The target was a beta-lactamase hydrolase-like protein phosphatase-like domain-containing protein, possibly just one domain of it, with this sequence: MFRTLDDGLLVSPQITTADVAEAARLGVKLIINNRPEGEEPGQPSGDEIAAAAAGHGIAYVAIPVTHAGFSMPQLDATIDAIAAAQGPILAYCRSGTRSTLLWALARAKQGDAPDDLAGKAAEAGYDLSPIRVMLDSLSAR

The starting binder was an antibody Fv: VH: EVQLQQSGAELVKPGASVKLSCTSSGFTNTLYLYQWVKQRPEEGLEWIGRILHDNGKVKYDPKFQGKATITVDTSSNTAYLQLNSLTSEDTALYYCTRIYPGDDTLYLYWGQGTLVTVSA VL: DIQMTQSPASLSASVGETVTITCRASGNIKKAVSWFQQKQGKSPQLLVYSASKLADGVPSRFSGSGSGTQYSLKINSLQPEDFGTYYCQHDYSKVATFGGGTKLEIK

Here is the predicted structure of the unmutated complex.
Amino acid sequence: MFRTLDDGLLVSPQITTADVAEAARLGVKLIINNRPEGEEPGQPSGDEIAAAAAGHGIAYVAIPVTHAGFSMPQLDATIDAIAAAQGPILAYCRSGTRSTLLWALARAKQGDAPDDLAGKAAEAGYDLSPIRVMLDSLSAR
Amino acid sequence: EVQLQQSGAELVKPGASVKLSCTSSGFTNTLYLYQWVKQRPEEGLEWIGRILHDNGKVKYDPKFQGKATITVDTSSNTAYLQLNSLTSEDTALYYCTRIYPGDDTLYLYWGQGTLVTVSA
Amino acid sequence: DIQMTQSPASLSASVGETVTITCRASGNIKKAVSWFQQKQGKSPQLLVYSASKLADGVPSRFSGSGSGTQYSLKINSLQPEDFGTYYCQHDYSKVATFGGGTKLEIK
């Protein structure tokens, strides 16, 4: 199920090729895969999702995030991907949590207020508590 | 697993300066913060300040403005606390901490502390 | 500048009892509260962050609660290893402040 995180940005748990077709119907123009390959048996590969996305004219980028934490290159890649998108974005990982946290960190680096980011995440069902101190430190506010 | 190793005890004279170090083992290329915390003998904890490792952005408790300077050296994974114009009130144990978020929790590690003794 | 008033300053309790330590902030800190335990001669350790989230590896007998200006740490079924000093801390708005501490002594 796709959840609205921000204007033009959806997040989701692991998607299937059928979900890519639904994303196409919703006008998604970029899929960001935040899930490392092979986290679980039966996980759709990034290549399968990328191929399905290409079949619908949807751009695809992989910015994998492990449980080891977040890095500045991942934030920068996320910023660049969002800036280059030609329309709505769908980001996914296993549960949507890592995608949401990475989005929040990227937006905080760009100066968005942590309270606003937390509110948007909460409306989508995600908790930013683990990264709050980092959001405060990244944001210019 | 992150371990923090702080520099050794310091015995210094009033009016001098001292620079303490805190080196992280198990470094990864992830976002993290360093903090410094003061504890005078048999007293509570006082927060000195926090620095974002990646850009050097620092915040201080106002009462440590001018007393403390926090810096980082990213090439050696080391945070520093410099204390200026030392007085007997600066005699304390100084802890460093390292903070980074995981995907569902917050990790906060403490160093072993560095004792600074200011004596004439 | 937001102050933290921690109470009680000291507390004696028996093994198996439940104890509660409180912190009050002079302004709304929006659950930006952490709790730390410091055992004699050791570095402090994080117990709770964001008012109610347990840090990794912390026993479930510890719990945090509160909102606005009032926060509590509860220790159920007190164990001998829980002896030590407990501190609350707010870190709202990038500046952090510790409470004065609560020394917990086991009878």

The site combined helical residues, including M72, L75, R98, D115, V133, M134 and L138, with loops around H67–S71 and D127–I131. Below, H: and L: mark the binder's heavy and light chains, each numbered sequentially, and target residues have no prefix. All structures and binding effects are computed estimates, still unconfirmed by experiment. Each variant was made from the reference, the best design up to that point, and compared with it.

For H:L31→I + H:T105→R, the predicted binding outlook was neutral. In CDR-H1, isoleucine kept the leucine's backbone hydrogen bond to F70 and its packing against M72, L75 and M134, while also reaching L105. In CDR-H3, the arginine only grazed P130, as the threonine had. The starting design remained the reference.

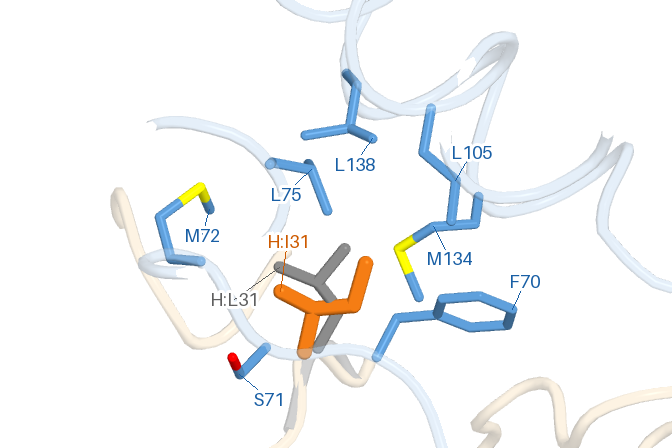
H:L31→I is shown near F70, M72, L75 and M134, with the old side chain gray, the new one orange and target residues blue. In every panel, a dashed line is a polar contact in that particular model; only those that persist from model to model count as bonds in the text.

Were the binder to take on H:T30→E + H:Y32→D + H:D103→S, the predicted result would be weaker binding. The glutamate left G69 and F70 for M72, H:D32 made no lasting contact, and the intervening H:L31 lost its backbone bond to F70. In CDR-H3, serine gave up the aspartate's hydrogen bond to H67. Loosening two holds on the same target loop may explain the decline.

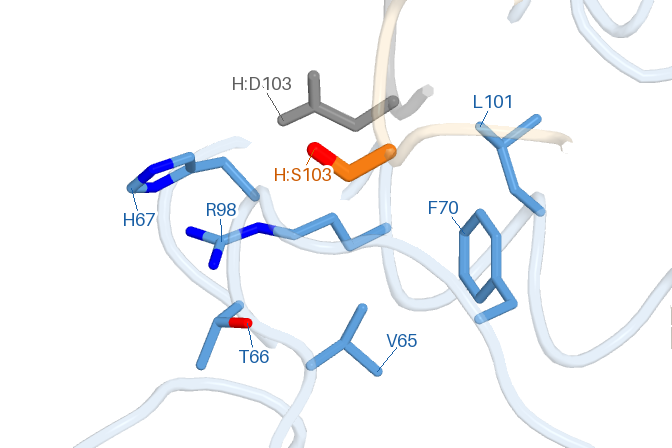
H:D103→S is shown near H67, F70 and R98.

The pair H:P101→V + L:Y49→F outperformed the reference in the predictions. The CDR-H3 valine lay against I131 and M134 just as proline had, and the framework phenylalanine retained the tyrosine's contact with P130. The gains appeared elsewhere: H:K57 hydrogen-bonded to the backbone of L138 and A140, and L:K53 met P130. The binder may have settled differently, though neither mutation could be credited alone. This variant became the reference.

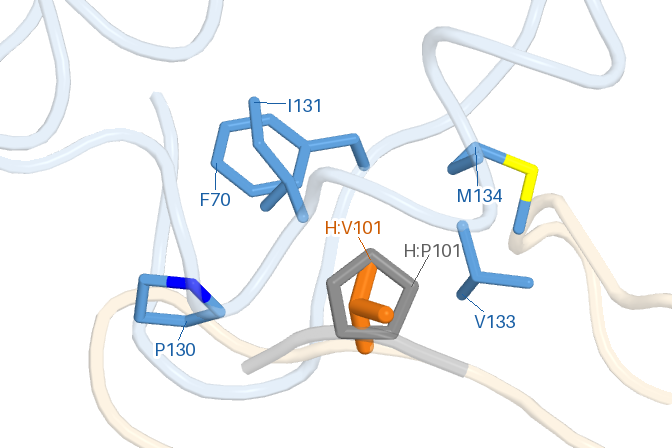
H:P101→V is shown near P130, I131 and M134.

With H:N29→F + H:L106→V + L:F49→Y + L:Y92→T, the computed outlook was strongly negative. In CDR-L3, the tyrosine had hydrogen-bonded to D115 and rested against R132, and the much shorter threonine did neither. This was a plausible cause, although L:Y49 also drew back from P130 and hydrogen bonds to S129 and L138 vanished. H:V106 gained contact with P130, while H:F29 stayed peripheral.

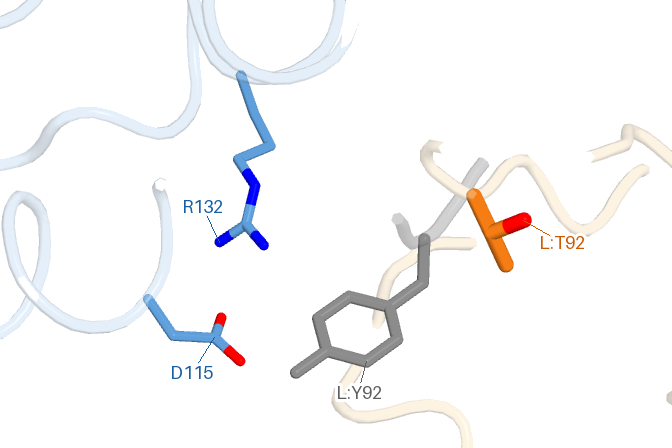
L:Y92→T is shown with D115 and R132.

Adopting H:L52→P + H:I99→L + H:Y100→F + H:L106→Y was predicted to cause a large loss of binding. The three CDR-H3 replacements changed their contacts little. In CDR-H2, however, proline abandoned the leucine's packing against L138, and its rigid ring may have reshaped the loop. Consistent with that, H:K57 lost its bond to L138, and CDR-H1 lost contacts with F70 and M72.

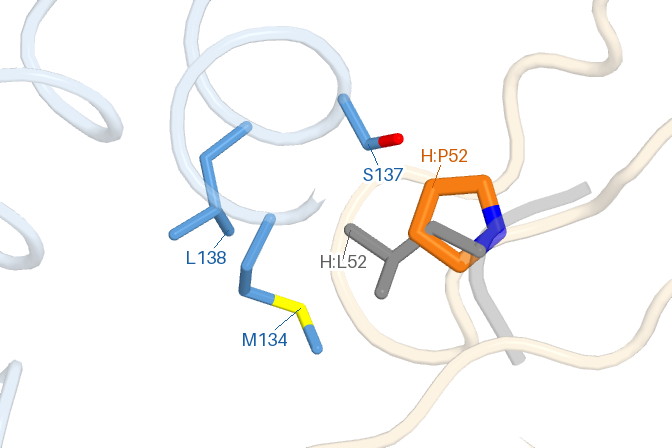
H:L52→P is shown near M134, S137 and L138.

The set H:N29→F + H:L31→I + H:L33→V + L:K53→R underperformed the reference in the model. Position H:29 remained marginal, the isoleucine traded L75 for L105, and the valine kept M134 but not V133. In CDR-L2, arginine preserved the lysine's charge without preserving its salt bridge to D127. The L:K30 bridge to D115 and the L:S50 bond to S129 also disappeared, so the cost may have been cumulative.

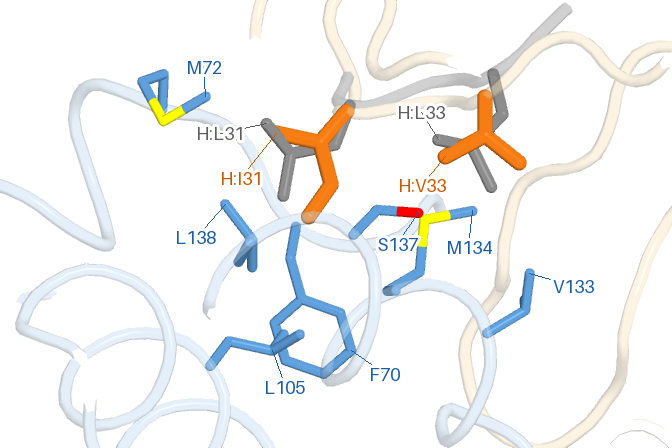
H:L31→I and H:L33→V are shown near F70, M72, V133 and M134.

The predicted outlook for H:T30→Y + H:L33→M + H:K59→A was essentially neutral. Tyrosine lay along A68 and G69 instead of G69 and F70, and methionine, another flexible nonpolar residue, covered V133 and M134 as leucine had. Alanine removed a CDR-H2 hydrogen bond to the D136 backbone, which appeared dispensable in this combination.

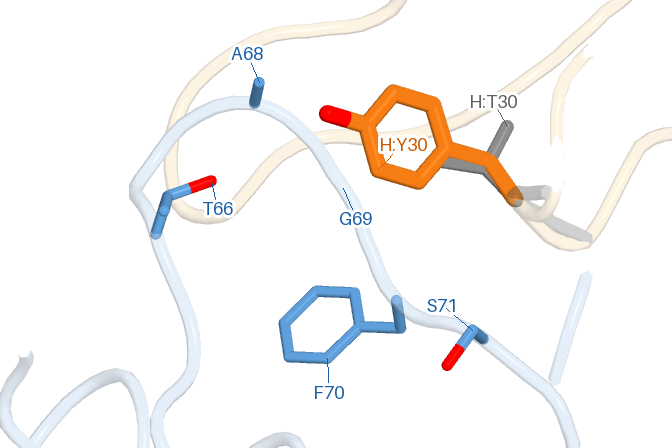
H:T30→Y is shown near A68, G69 and F70.

Introducing H:L31→V + H:K59→H + H:G102→W was expected to weaken binding. Valine kept the backbone bond to F70 but no longer reached L75 or M134, and histidine lost the bond to D136. Replacing the CDR-H3 glycine with tryptophan added contacts with T66, H67 and G69, yet neighboring H:D103 let go of H67. The large ring may have crowded out that interaction.

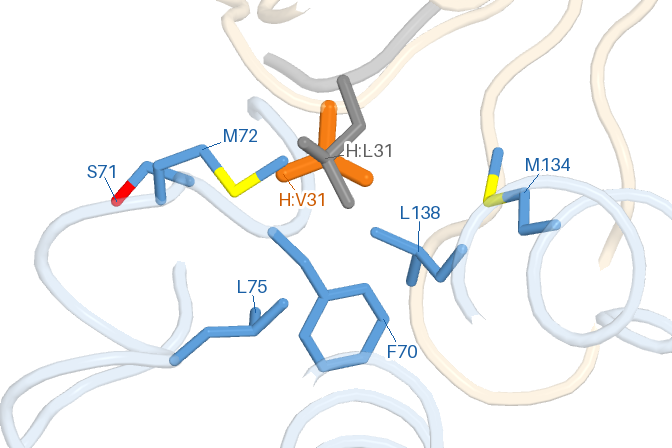
H:L31→V is shown near F70, M72, L75 and M134.

The combination H:Y32→A + H:L52→W + H:K59→Y + H:D103→M roughly matched the reference in the predictions. Tryptophan kept L138 and spread onto M72, M134, S137 and R141, while H:D54 gained a salt bridge to R141. Methionine exchanged the H67 hydrogen bond for packing on G69 and F70. H:A32 and H:Y59 made little or no contact, and H:T30 lost its hold on the target. Gains and losses may have canceled.

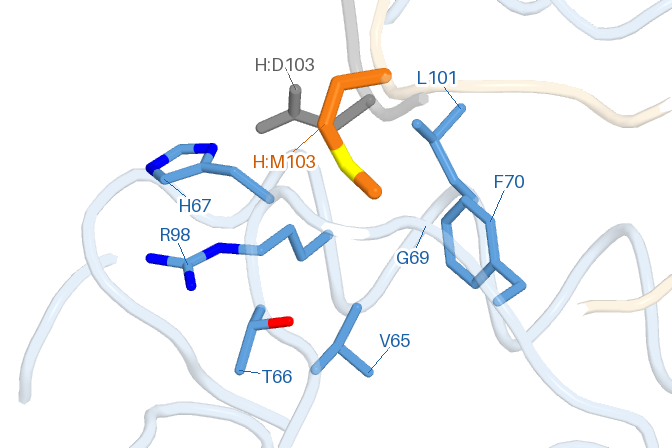
H:D103→M is shown near H67, G69, F70 and R98.

For H:G102→S + L:A32→V + L:D91→H, the modelled outlook was positive. Serine hydrogen-bonded to the backbone of H67, which glycine had only brushed, and H:D103 formed a salt bridge with R98. In CDR-L1, valine reached S129 and R132, where alanine had made no steady contact. In CDR-L3, histidine packed against V133 and removed a negative charge near D136. Any of these could have helped, and all three were carried forward in the new reference.

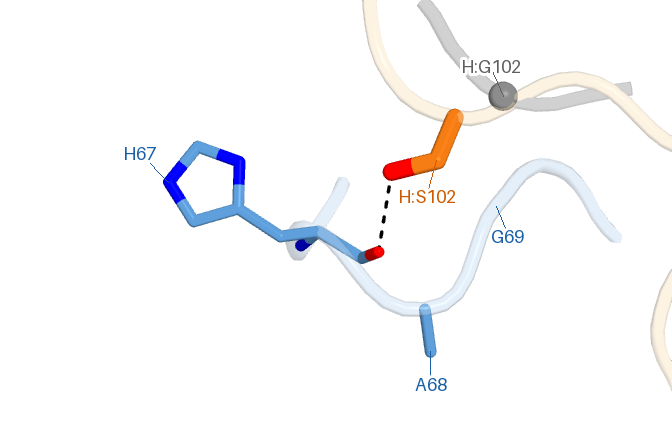
H:G102→S is shown with H67, A68 and G69.

Adding H:Y32→F + L:K94→P was predicted to leave binding about the same. The phenylalanine, like the tyrosine, only skimmed M134, so the hydroxyl seemed to matter little. In CDR-L3, proline replaced the lysine's hydrogen bond to the R141 backbone with packing against that residue, apparently an even exchange.

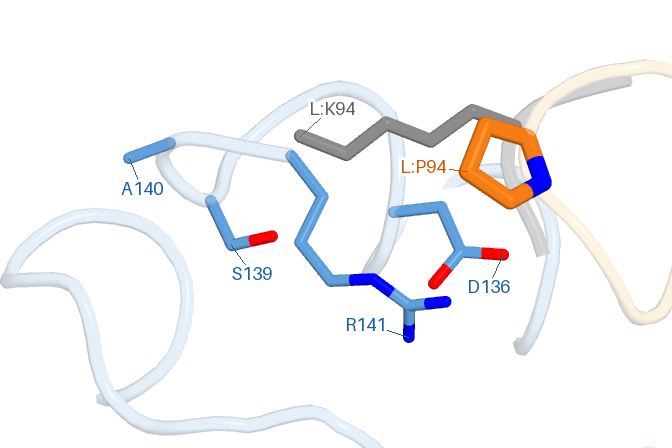
L:K94→P is shown near D136, A140 and R141.

The set H:N29→T + H:Y100→Q + L:K30→P + L:S50→R came out about level with the reference in the model. Glutamine gained a hydrogen bond to the A68 backbone, while threonine stayed at the margin. Proline forfeited the D115 salt bridge, and arginine exchanged the S129 hydrogen bond for contact with P130. The bridges to D127 and R98 also went. The contacts did not readily explain why so many losses were tolerated.

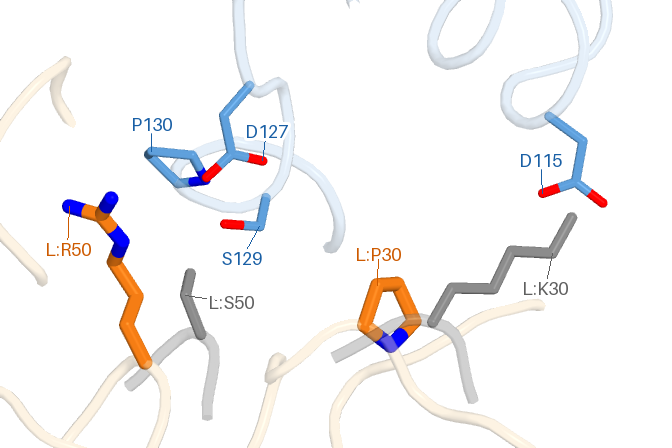
L:S50→R and L:K30→P are shown near D115, D127, S129 and P130.

With H:L33→N + H:D103→Q, the predicted outlook was negative. Asparagine gained a hydrogen bond to S137 but lost V133, placing a polar amide against nonpolar M134. Glutamine kept the bond to H67 but, being uncharged, could not form a salt bridge with R98. Either change could have contributed.

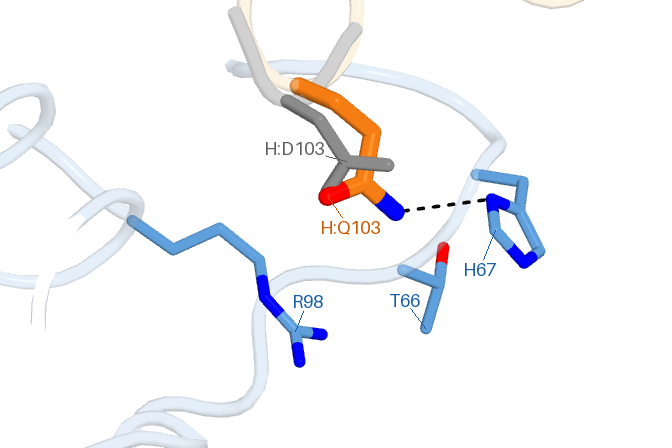
H:D103→Q is shown with T66, H67 and R98.

Were the binder to acquire H:N29→R + H:R50→K + H:D54→E + H:K57→N, little change in binding would be expected. In CDR-H2, lysine lost the arginine's packing on V133 and its hydrogen bond to S137. Asparagine, replacing a lysine that now made only glancing contacts, bonded to the S137 backbone and perhaps compensated. The glutamate still touched M72, and H:R29 only grazed S71.

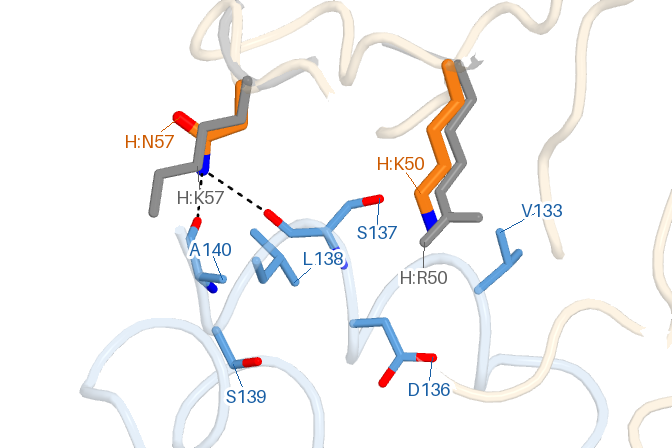
H:R50→K and H:K57→N are shown near V133, D136, S137 and L138.

The pair H:L31→I + H:D103→L roughly equaled the reference in predicted binding. Isoleucine again preserved the F70 backbone bond and most of the packing. Leucine lay against H67 and R98 without the aspartate's hydrogen bond or salt bridge. As with methionine earlier, nonpolar contact seemed able to replace polar bonds here, which suggested that lost charge alone did not explain the glutamine variant's decline.

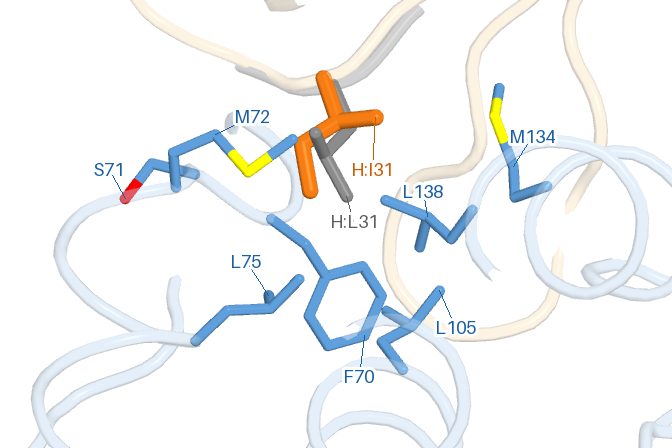
H:L31→I is shown near F70, S71, M72 and L75.

The computed outlook for H:R50→W + H:S102→Y was negative. Tryptophan touched S137 but lost both the hydrogen bond to it and the contact with V133. Tyrosine spread over T66, H67, G69 and R98 at the expense of serine's bond to H67, and H:D103 lost both its polar interactions. This echoed the tryptophan at H:102, again suggesting that a large ring there disturbed its neighbor.

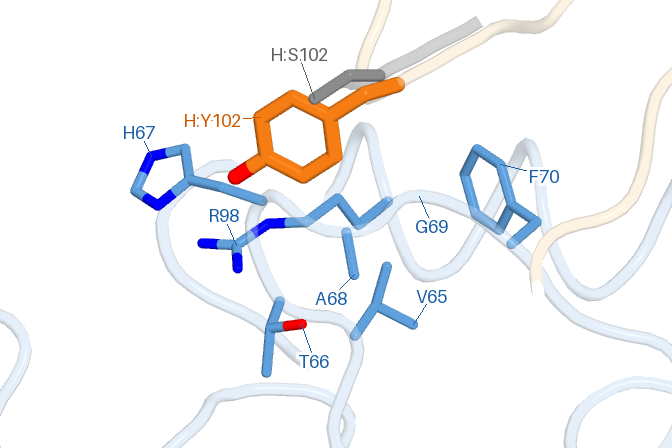
H:S102→Y is shown near T66, H67, G69 and R98.

Taking on H:T30→V + H:L33→V + H:K57→N + L:K94→P was predicted to improve binding. H:V30, similar in shape to threonine but nonpolar, added A68 to the contacts with G69 and F70. H:N57 bonded to the S137 backbone, L:P94 rested on R141, and H:V101 gained P130. The improvement came even though H:V33 largely withdrew from V133 and M134 and the L:K30 salt bridge was lost. Three of these mutations had appeared in neutral or weaker variants, so the benefit could have come from H:V30 or from the combination. All four were kept.

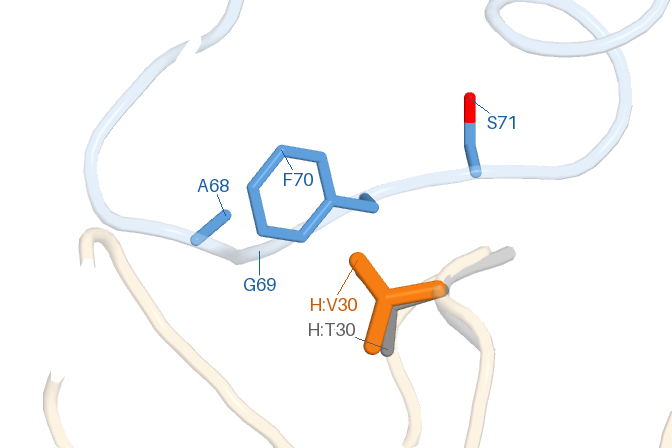
H:T30→V is shown with A68, G69, F70 and S71.

This last variant was the best design, predicted to bind far better than the start, with a confidently modelled interface. It carried H:T30→V + H:L33→V + H:K57→N + H:P101→V + H:G102→S + L:A32→V + L:Y49→F + L:D91→H + L:K94→P, and its sequence was: VH: EVQLQQSGAELVKPGASVKLSCTSSGFTNVLYVYQWVKQRPEEGLEWIGRILHDNGNVKYDPKFQGKATITVDTSSNTAYLQLNSLTSEDTALYYCTRIYVSDDTLYLYWGQGTLVTVSA VL: DIQMTQSPASLSASVGETVTITCRASGNIKKVVSWFQQKQGKSPQLLVFSASKLADGVPSRFSGSGSGTQYSLKINSLQPEDFGTYYCQHHYSPVATFGGGTKLEIK

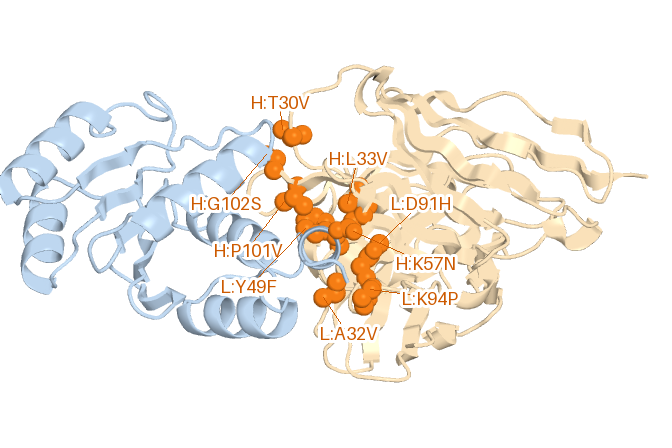
The final complex is shown with the target pale blue, the binder pale orange and side chains that differ from the start as orange spheres.

Taken together, the predictions favored nonpolar packing on the target's hydrophobic surfaces, flanked by hydrogen bonds. Leucine or isoleucine at H:31 suited the F70–L75 patch, with the backbone bonded to F70 and valine alongside at H:30. H:V101, H:I99 and L:F49 covered P130–M134, L:V32 met S129 and R132, and a sizable hydrophobic residue at H:52 covered L138. The favored polar partners were a small serine at H:102 for H67, aspartate at H:103 for H67 and R98 (although leucine or methionine was tolerated), H:R50 and H:N57 for S137, and L:Y92 for D115 and R132.

Since mutations were always tested in groups, the cautions remained inferences. The predictions disfavored variants with proline at H:52, threonine at L:92, large aromatics at H:102, acidic residues flanking H:31 or a polar amide at H:33. The salt bridge from L:K30 to D115 appeared expendable, and extra contacts from a bulky side chain did not improve predicted binding when existing hydrogen bonds were lost alongside them.